Scientist: This site on an N-acetyltransferase domain-containing protein mixes acidic, basic and aromatic side chains with exposed backbone. How does a 63-residue minibinder cover the greasy parts while satisfying the polar ones?

The target is MLKDIIIRTFQKEDLEQVLQLFYETVHTVNAKDYNVLQLQAWAPDRLDRERWLESLEKNICYVADYKGVIVGFGDYNDEHYVDRLFTHKGYQGKGIASYILQKLEKEAVKLQHREIYTETSITAKPFFERNGYICLKEQKKQHNGQIFINYVMKKIAFS

The starting binder is QFEDIDDIDFGDYYIVEKEVEPVLDDDDEIDGYQLLRYRLRLRNEDGDEIEVTANRYRPFTFN

In silico complex, binder last:
Amino acid sequence: MLKDIIIRTFQKEDLEQVLQLFYETVHTVNAKDYNVLQLQAWAPDRLDRERWLESLEKNICYVADYKGVIVGFGDYNDEHYVDRLFTHKGYQGKGIASYILQKLEKEAVKLQHREIYTETSITAKPFFERNGYICLKEQKKQHNGQIFINYVMKKIAFS
Amino acid sequence: QFEDIDDIDFGDYYIVEKEVEPVLDDDDEIDGYQLLRYRLRLRNEDGDEIEVTANRYRPFTFN
């Protein structure tokens, strides 16, 4: 991971950068595996800011802060899920997502969550496999008028 | 739209342990949510414990 990247708790002032990071990453990084209609359904031009803020504040949420620029974020909810994990389109392949994931997994252990689940895109599946997750099911989900292939994945956090 | 498990009234019982897992047995249905199965251990003030299961839906998100 680059020096000067600070992993810290999400604050509401981070919301605009987090939403923009999500939008741009989906429309660029995920474009190799999804068509334009799917990308627009997943990350529409107008995201529900109130719903995003509510969930990011309720969940355990970390951001990667590089000199005031948010270059990654991820959150973990009380239902044993890594709910979101995204890296800025300009900062791919630098260990940011792995570091955030490790922090979220440590929080899961503190909560006594033995199993950790996530649902991955086609794009993210290899990343989670490299981090010790196994695929339980390939599934088709309908969202905003489009069908997505995604994967339910699991990691045992402790025995 | 989806009820939070923490909002369910269990009377004189309270949750002391909560385990959650996805329900994966519906191969033909295409929907916009994931079904979760909770296994709850409940205790009252007298120390009596019961176990219950409850299902709830998780909003669709993925990464």

Colleague: We can compare each mutant with the incumbent, the best design so far. All structures here, and all verdicts on whether binding rises, falls or holds, are computed rather than measured.

Scientist: Does F60N/T61R enhance binding to the target?

Colleague: No, it is predicted to reduce binding. In the binder's tail, Phe60 lies against the target's Lys141 and His143, and Thr61 hydrogen-bonds to its Asp83. The mutant has no reliable placement, so the changes cannot be judged separately.

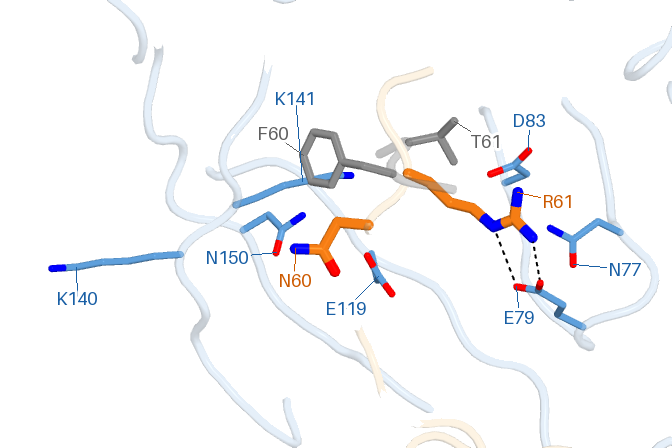
F60N/T61R near target Asp83, Glu119 and Lys141, with old side chains gray, new ones orange and target residues blue. Only one of the repeated predictions is pictured each time, with dashes for its possible hydrogen bonds; the discussion ignores those that don't recur across predictions.

Scientist: Is the binder improved by L24I/D31S?

Colleague: It appears not; predicted binding is about the same. Ile24, in a binder loop, keeps leucine's contacts with target Leu136, Lys137 and Val152. Ser31 preserves Asp31's backbone hydrogen bond to target Gln142 and adds a bond to Lys141, while contacts elsewhere shuffle. The starting design stays.

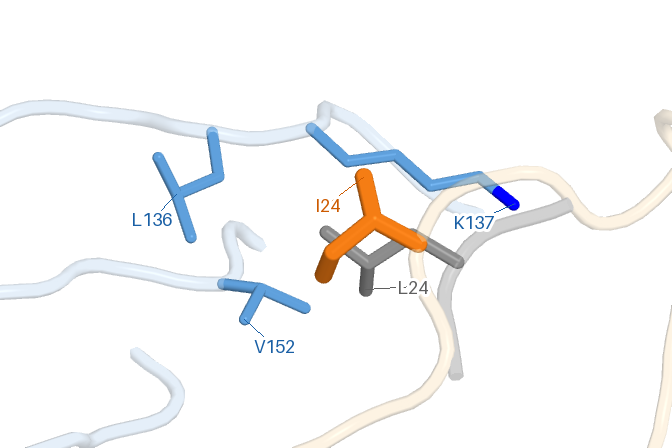
L24I beside target Leu136, Lys137 and Val152.

Scientist: Y33N/L36F: good idea or bad idea for binding?

Colleague: Bad idea; predicted binding drops sharply. Both sit in the binder's second strand, where Tyr33 makes a backbone hydrogen bond to target Lys141 and Leu36 rests on target Glu79 and Tyr81. Asparagine might weaken the strand or phenylalanine crowd it, but no dependable complex emerges to check.

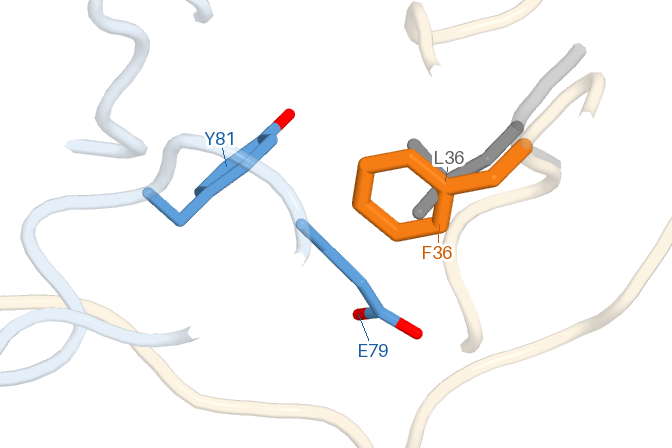
L36F beside target Glu79 and Tyr81.

Scientist: Good or bad for binding: Q34T/F60V?

Colleague: Bad, by prediction. On the binder's second strand, Gln34 hydrogen-bonds to target Gln139, whereas Thr34 bonds to Glu119. Val60 still meets target Lys141 but loses His143, so the smaller side chain may cover too little surface.

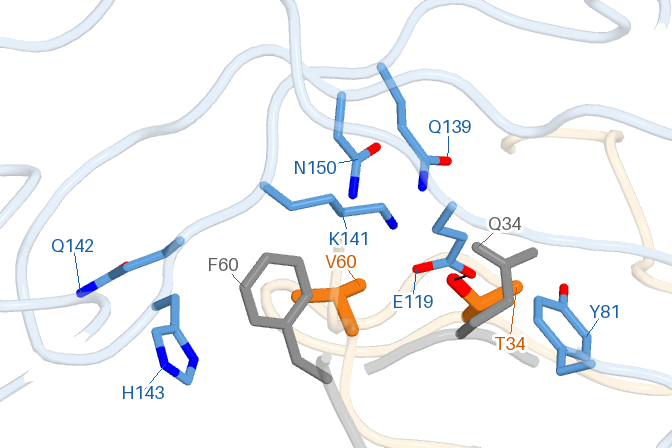
Q34T/F60V among target Glu119, Gln139, Lys141 and His143.

Scientist: Does D31Q/F62D enhance binding?

Colleague: No, predicted binding falls steeply, and the mutant's position is uncertain. Binder Asp31 bonds to target Gln142 through backbone, which glutamine could in principle retain. Phe62 nestles among target Trp42, Glu119, Ser121, Phe148 and Asn150. I suspect a carboxylate is unwelcome beside those rings and Glu119.

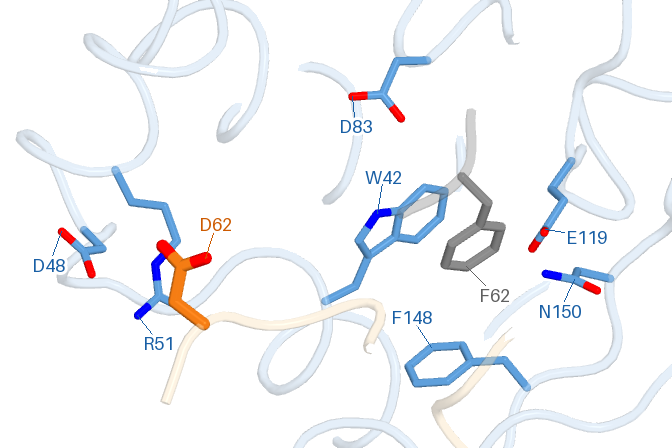
F62D laid onto the earlier design's pose, near target Trp42, Glu119 and Phe148.

Scientist: Is the binder improved by P22I/N63F?

Colleague: It appears not; modelled binding worsens greatly. Pro22, in the binder's first strand, sits against target Tyr117 and Val152. The terminal Asn63 lies by target Arg84, Leu85, Phe86 and Phe128, hydrogen-bonding to Thr118 and, through backbone, to Glu119 and Ser121. Extra bulk could upset either site, but the mutant cannot be placed with confidence.

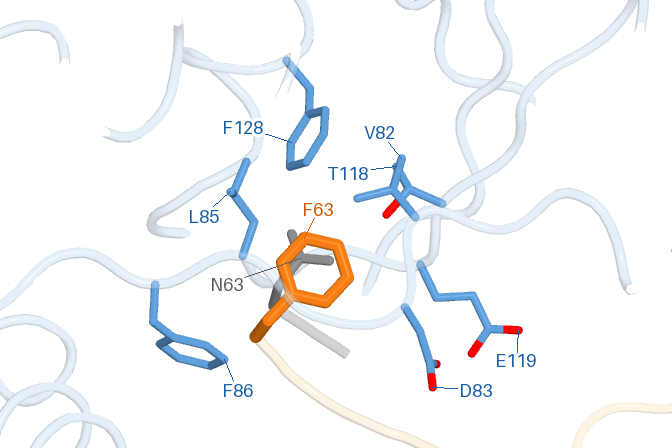
N63F among target Leu85, Phe86, Thr118 and Phe128.

Scientist: D27R/Q34R: good idea or bad idea?

Colleague: Good idea; predicted affinity rises substantially. Binder loop position 27 has no steady contact before or after. Arg34 gives up glutamine's bond to target Gln139, lies against Tyr81 and forms salt bridges with Asp83 and Glu119. A long, positive side chain suits those acids and probably explains the gain, though Arg27 could help through overall charge. Binder Arg58 also picks up a salt bridge to target Glu79. Both changes enter the incumbent.

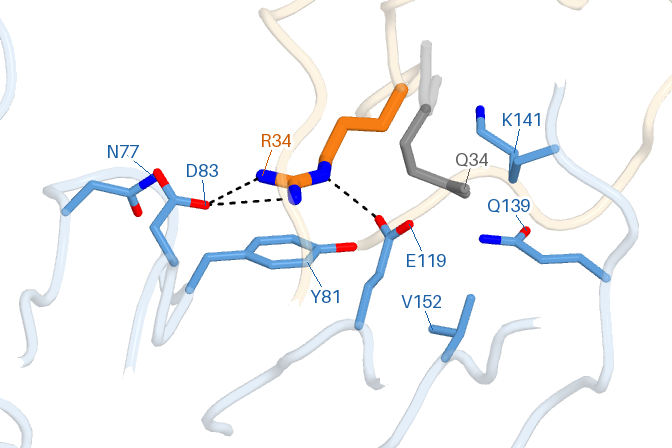
Q34R with target Tyr81, Asp83, Glu119 and Gln139.

Scientist: Good or bad for binding: D26W/F62V?

Colleague: Very bad, in the prediction. Binder loop residue Asp26 has a salt bridge to target Lys137, while Trp26 only grazes Lys141. Val62 holds none of phenylalanine's contacts around target Trp42 and Phe148, and its neighbours Thr61 and Asn63 lose bonds to target backbone. The tail seems to loosen without its ring.

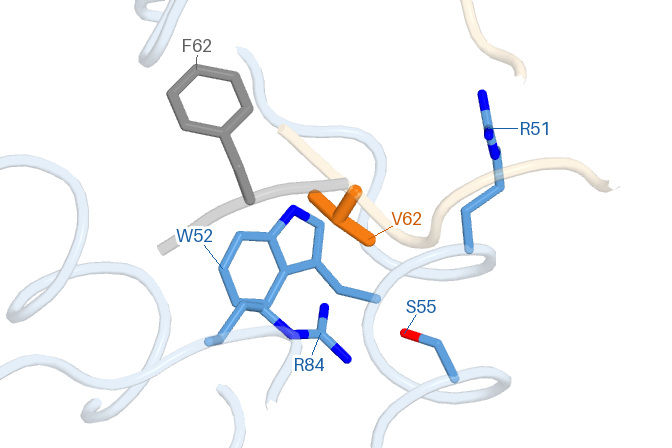
F62V near target Arg51, Trp52 and Arg84, with the old binder laid onto the new pose.

Scientist: Does P22A/E29V enhance binding?

Colleague: No, it is expected to reduce binding considerably. Binder Ala22 loses proline's contact with target Tyr117 and Val152. In the loop, Val29 gives up Glu29's salt bridge to target Lys141 and just brushes Gln142. Contacts also shift around target Asp78 and His80, so the binder may sit differently.

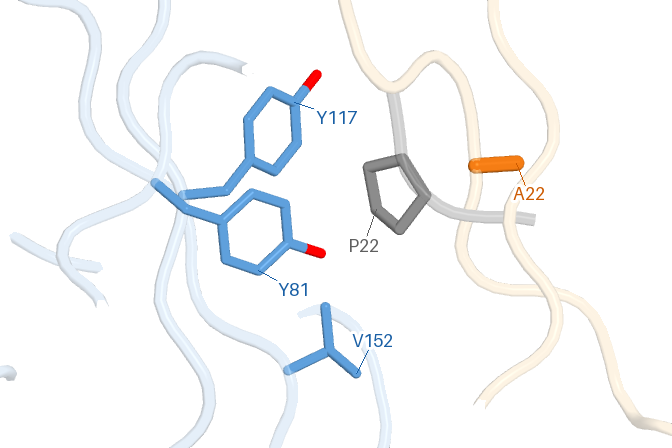
P22A beside target Tyr81, Tyr117 and Val152.

Scientist: Is the binder improved by R34Q/F60L?

Colleague: It appears not; predicted binding is much weaker. Binder Gln34 hydrogen-bonds to target Gln139 and Lys141, but the salt bridges to Asp83 and Glu119 are gone. Leu60 keeps target Lys141 and loses phenylalanine's contact with Glu119. Arg27 is still present, which points to Arg34 as the useful arginine, although Leu60 clouds the comparison.

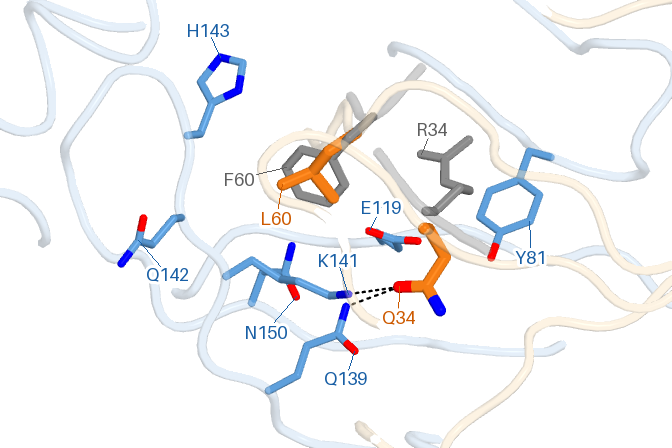
R34Q/F60L among target Tyr81, Glu119, Gln139 and Lys141.

Scientist: D28L/E29G: good idea or bad idea?

Colleague: Good idea; computed affinity rises. Binder Asp28 has no steady partner, whereas Leu28 settles against target Lys140, Lys141 and Ile147. Lysine's hydrocarbon stem makes a reasonable surface for leucine. Gly29 forfeits the salt bridge to Lys141 but may let the loop bend, and binder Asp31 gains contacts with target Gln142 and His143. The pair is carried forward. Since that bridge proves expendable here, Ala22 looks the likelier culprit in P22A/E29V.

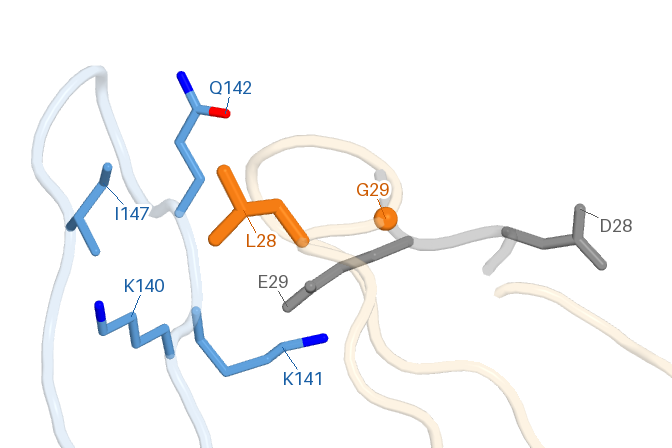
D28L/E29G near target Lys140, Lys141 and Ile147, with the old binder laid onto the new pose.

Scientist: Good or bad for binding: D31Q/P59H?

Colleague: Bad, and the predicted loss is large. Binder Asp31 now hydrogen-bonds to target Gln142 and the backbone of Asn144 and Gly145, a natural job for a short carboxylate. Gln31 merely rests against Gln142, and binder Leu28 slips off target Lys140 and Ile147. In the binder's third strand, proline and histidine at 59 both only skim target Arg51, so contacts say little about that change.

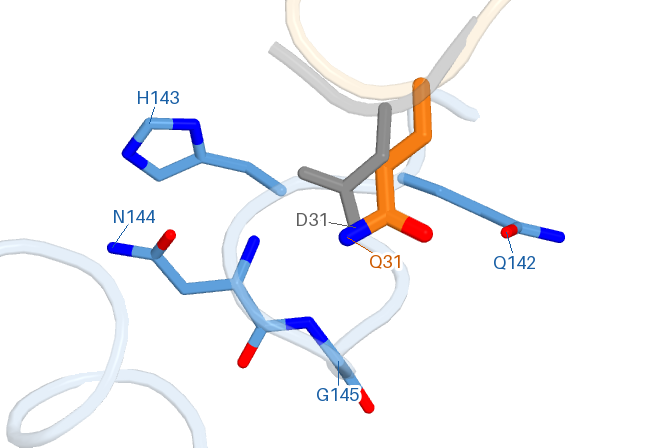
D31Q beside target Gln142, His143, Asn144 and Gly145.

Scientist: Does P22G/F62L enhance binding?

Colleague: No, modelled binding is greatly reduced, with no trustworthy arrangement of the complex. Glycine removes the binder ring that meets target Tyr117 and Val152, and adds flexibility to a strand. Leucine stays greasy but lacks Phe62's flat face for target Trp42 and Phe148. Either could be responsible.

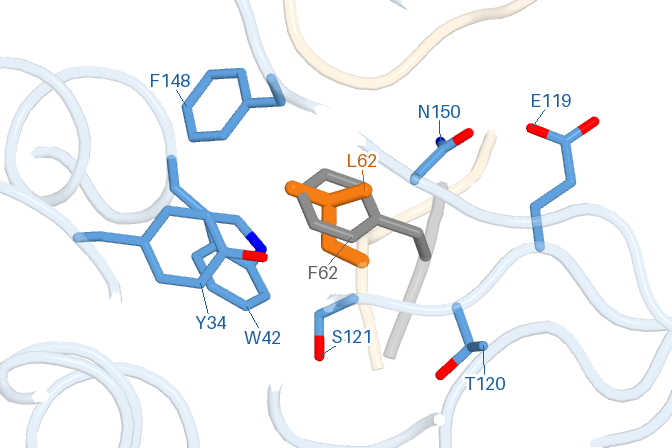
F62L among target Trp42, Glu119, Ser121 and Phe148.

Scientist: Is the binder improved by E21L/R34E?

Colleague: It appears not; predicted binding worsens severely, and the mutant finds no convincing fit. Binder Glu21, in the first strand, hardly meets target Tyr117. Glu34 would put a negative charge where arginine pairs with target Asp83 and Glu119, so repulsion is the more plausible cause.

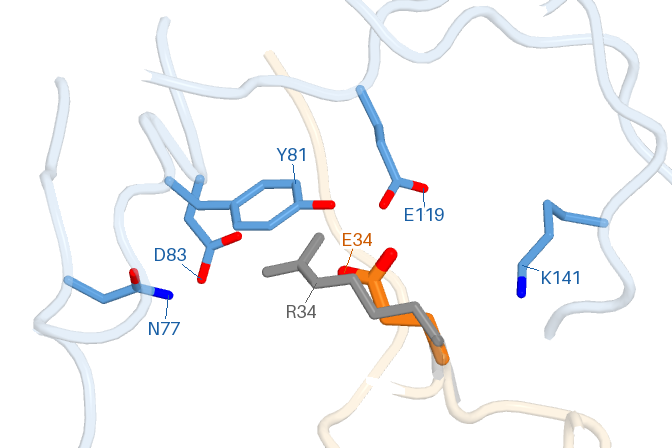
R34E laid onto the earlier design's pose, near target Tyr81, Asp83 and Glu119.

Scientist: L28F/I30V: good idea or bad idea?

Colleague: Bad idea; expected binding drops. Binder Phe28 keeps none of leucine's contacts with target Lys140, Lys141 and Ile147, and Val30 loses isoleucine's faint touch on Gln142. Binder Asp31 also loses a hydrogen bond to Gln142. The loop seems to need a particular shape as well as a greasy side chain.

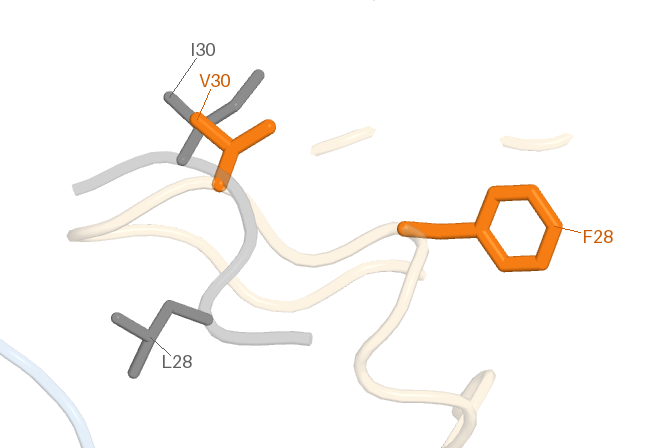
L28F/I30V with the old binder laid onto the new pose and no target residue close enough to draw.

Scientist: Good or bad for binding: I30Y/N63I?

Colleague: Bad, as modelled. Binder Tyr30 swaps a glancing contact with target Gln142 for one with Lys141, and Leu28 leaves target Lys140 and Ile147. Ile63 retains the backbone bonds to target Glu119 and Ser121 but cannot make asparagine's bond to Thr118. The cost could lie in the loop, the tail or both.

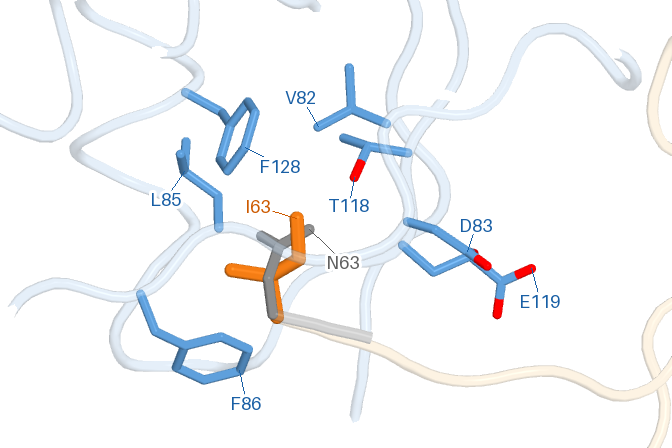
N63I among target Val82, Leu85, Thr118 and Phe128.

Scientist: Does L24I/D31E enhance binding?

Colleague: No, it is predicted to reduce binding. Binder Ile24 keeps target Leu136 and Lys137 but loses Val152. Glu31 keeps aspartate's charge, yet loses its hydrogen bonds to target Gln142, Asn144 and Gly145. Ile24 was tolerated earlier, so I suspect the extra length at 31. Serine passed there too, but before the loop changed.

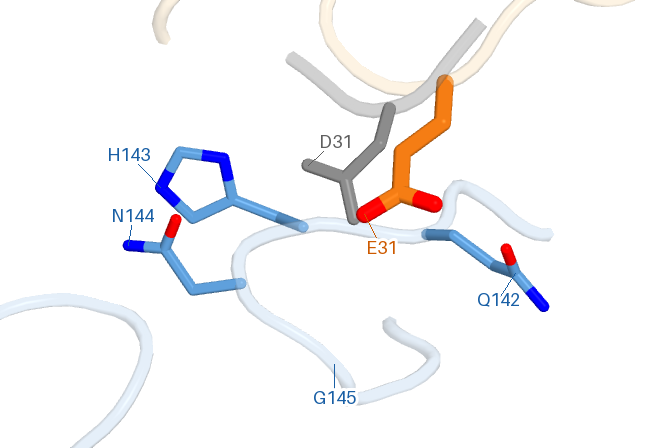
D31E beside target Gln142, His143, Asn144 and Gly145.

Scientist: Is the binder improved by R34Q/F60L, now with Leu28 and Gly29 in place?

Colleague: It appears not; predicted binding again falls a long way. Binder Gln34 trades the salt bridges to target Asp83 and Glu119 for a hydrogen bond to Lys141. Leu60 meets target Tyr81 instead of Glu119, Lys141 and His143. Binder Leu28 and Asp31 lose contacts too, so the altered loop does not seem to compensate.

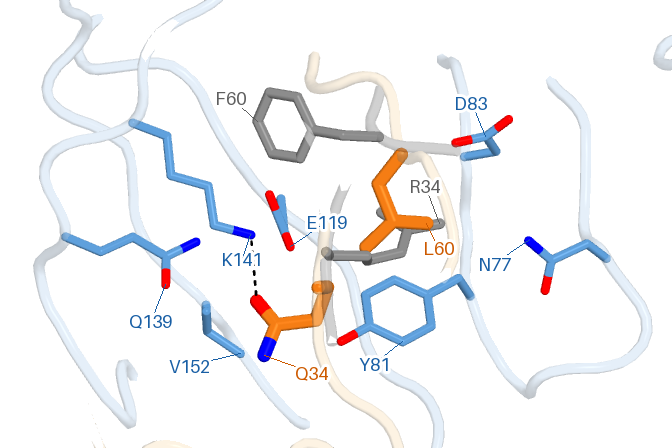
R34Q/F60L among target Tyr81, Asp83, Glu119 and Lys141.

Scientist: Which design comes out best overall?

Colleague: The one carrying D27R/D28L/E29G/Q34R. It is predicted to bind far better than the start, with a confidently modelled interface.

Its sequence is QFEDIDDIDFGDYYIVEKEVEPVLDDRLGIDGYRLLRYRLRLRNEDGDEIEVTANRYRPFTFN

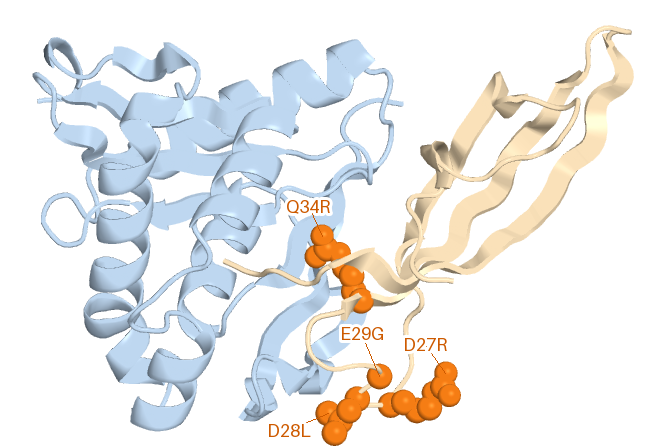
The final complex, with the target pale blue, the binder pale orange and side chains that differ from the start as orange spheres.

Scientist: So what does this target want from a binder?

Colleague: The predictions favor arginine at binder position 34, reaching across target Tyr81 to Asp83 and Glu119. In the binder's loop they favor Leu28, together with Gly29, against target Lys140, Lys141 and Ile147, and a short Asp31 bonding to the turn from target Gln142 to Gly145. Binder Pro22 and Leu24 cover the greasy patch formed by target Tyr117, Leu136 and Val152.

In the binder's tail they favor aromatic rings: Phe60 by target Lys141 and His143, and Phe62 by target Trp42 and Phe148. Binder Thr61 and Asn63 supply hydrogen bonds to target Asp83 and Thr118, with the terminal backbone meeting Glu119 and Ser121.

The changes came in pairs, so each preference is an inference. Still, the predictions argue against losing or reversing the charge at binder position 34, shrinking either tail phenylalanine, replacing Pro22, lengthening Asp31, or putting a bulky ring at 28.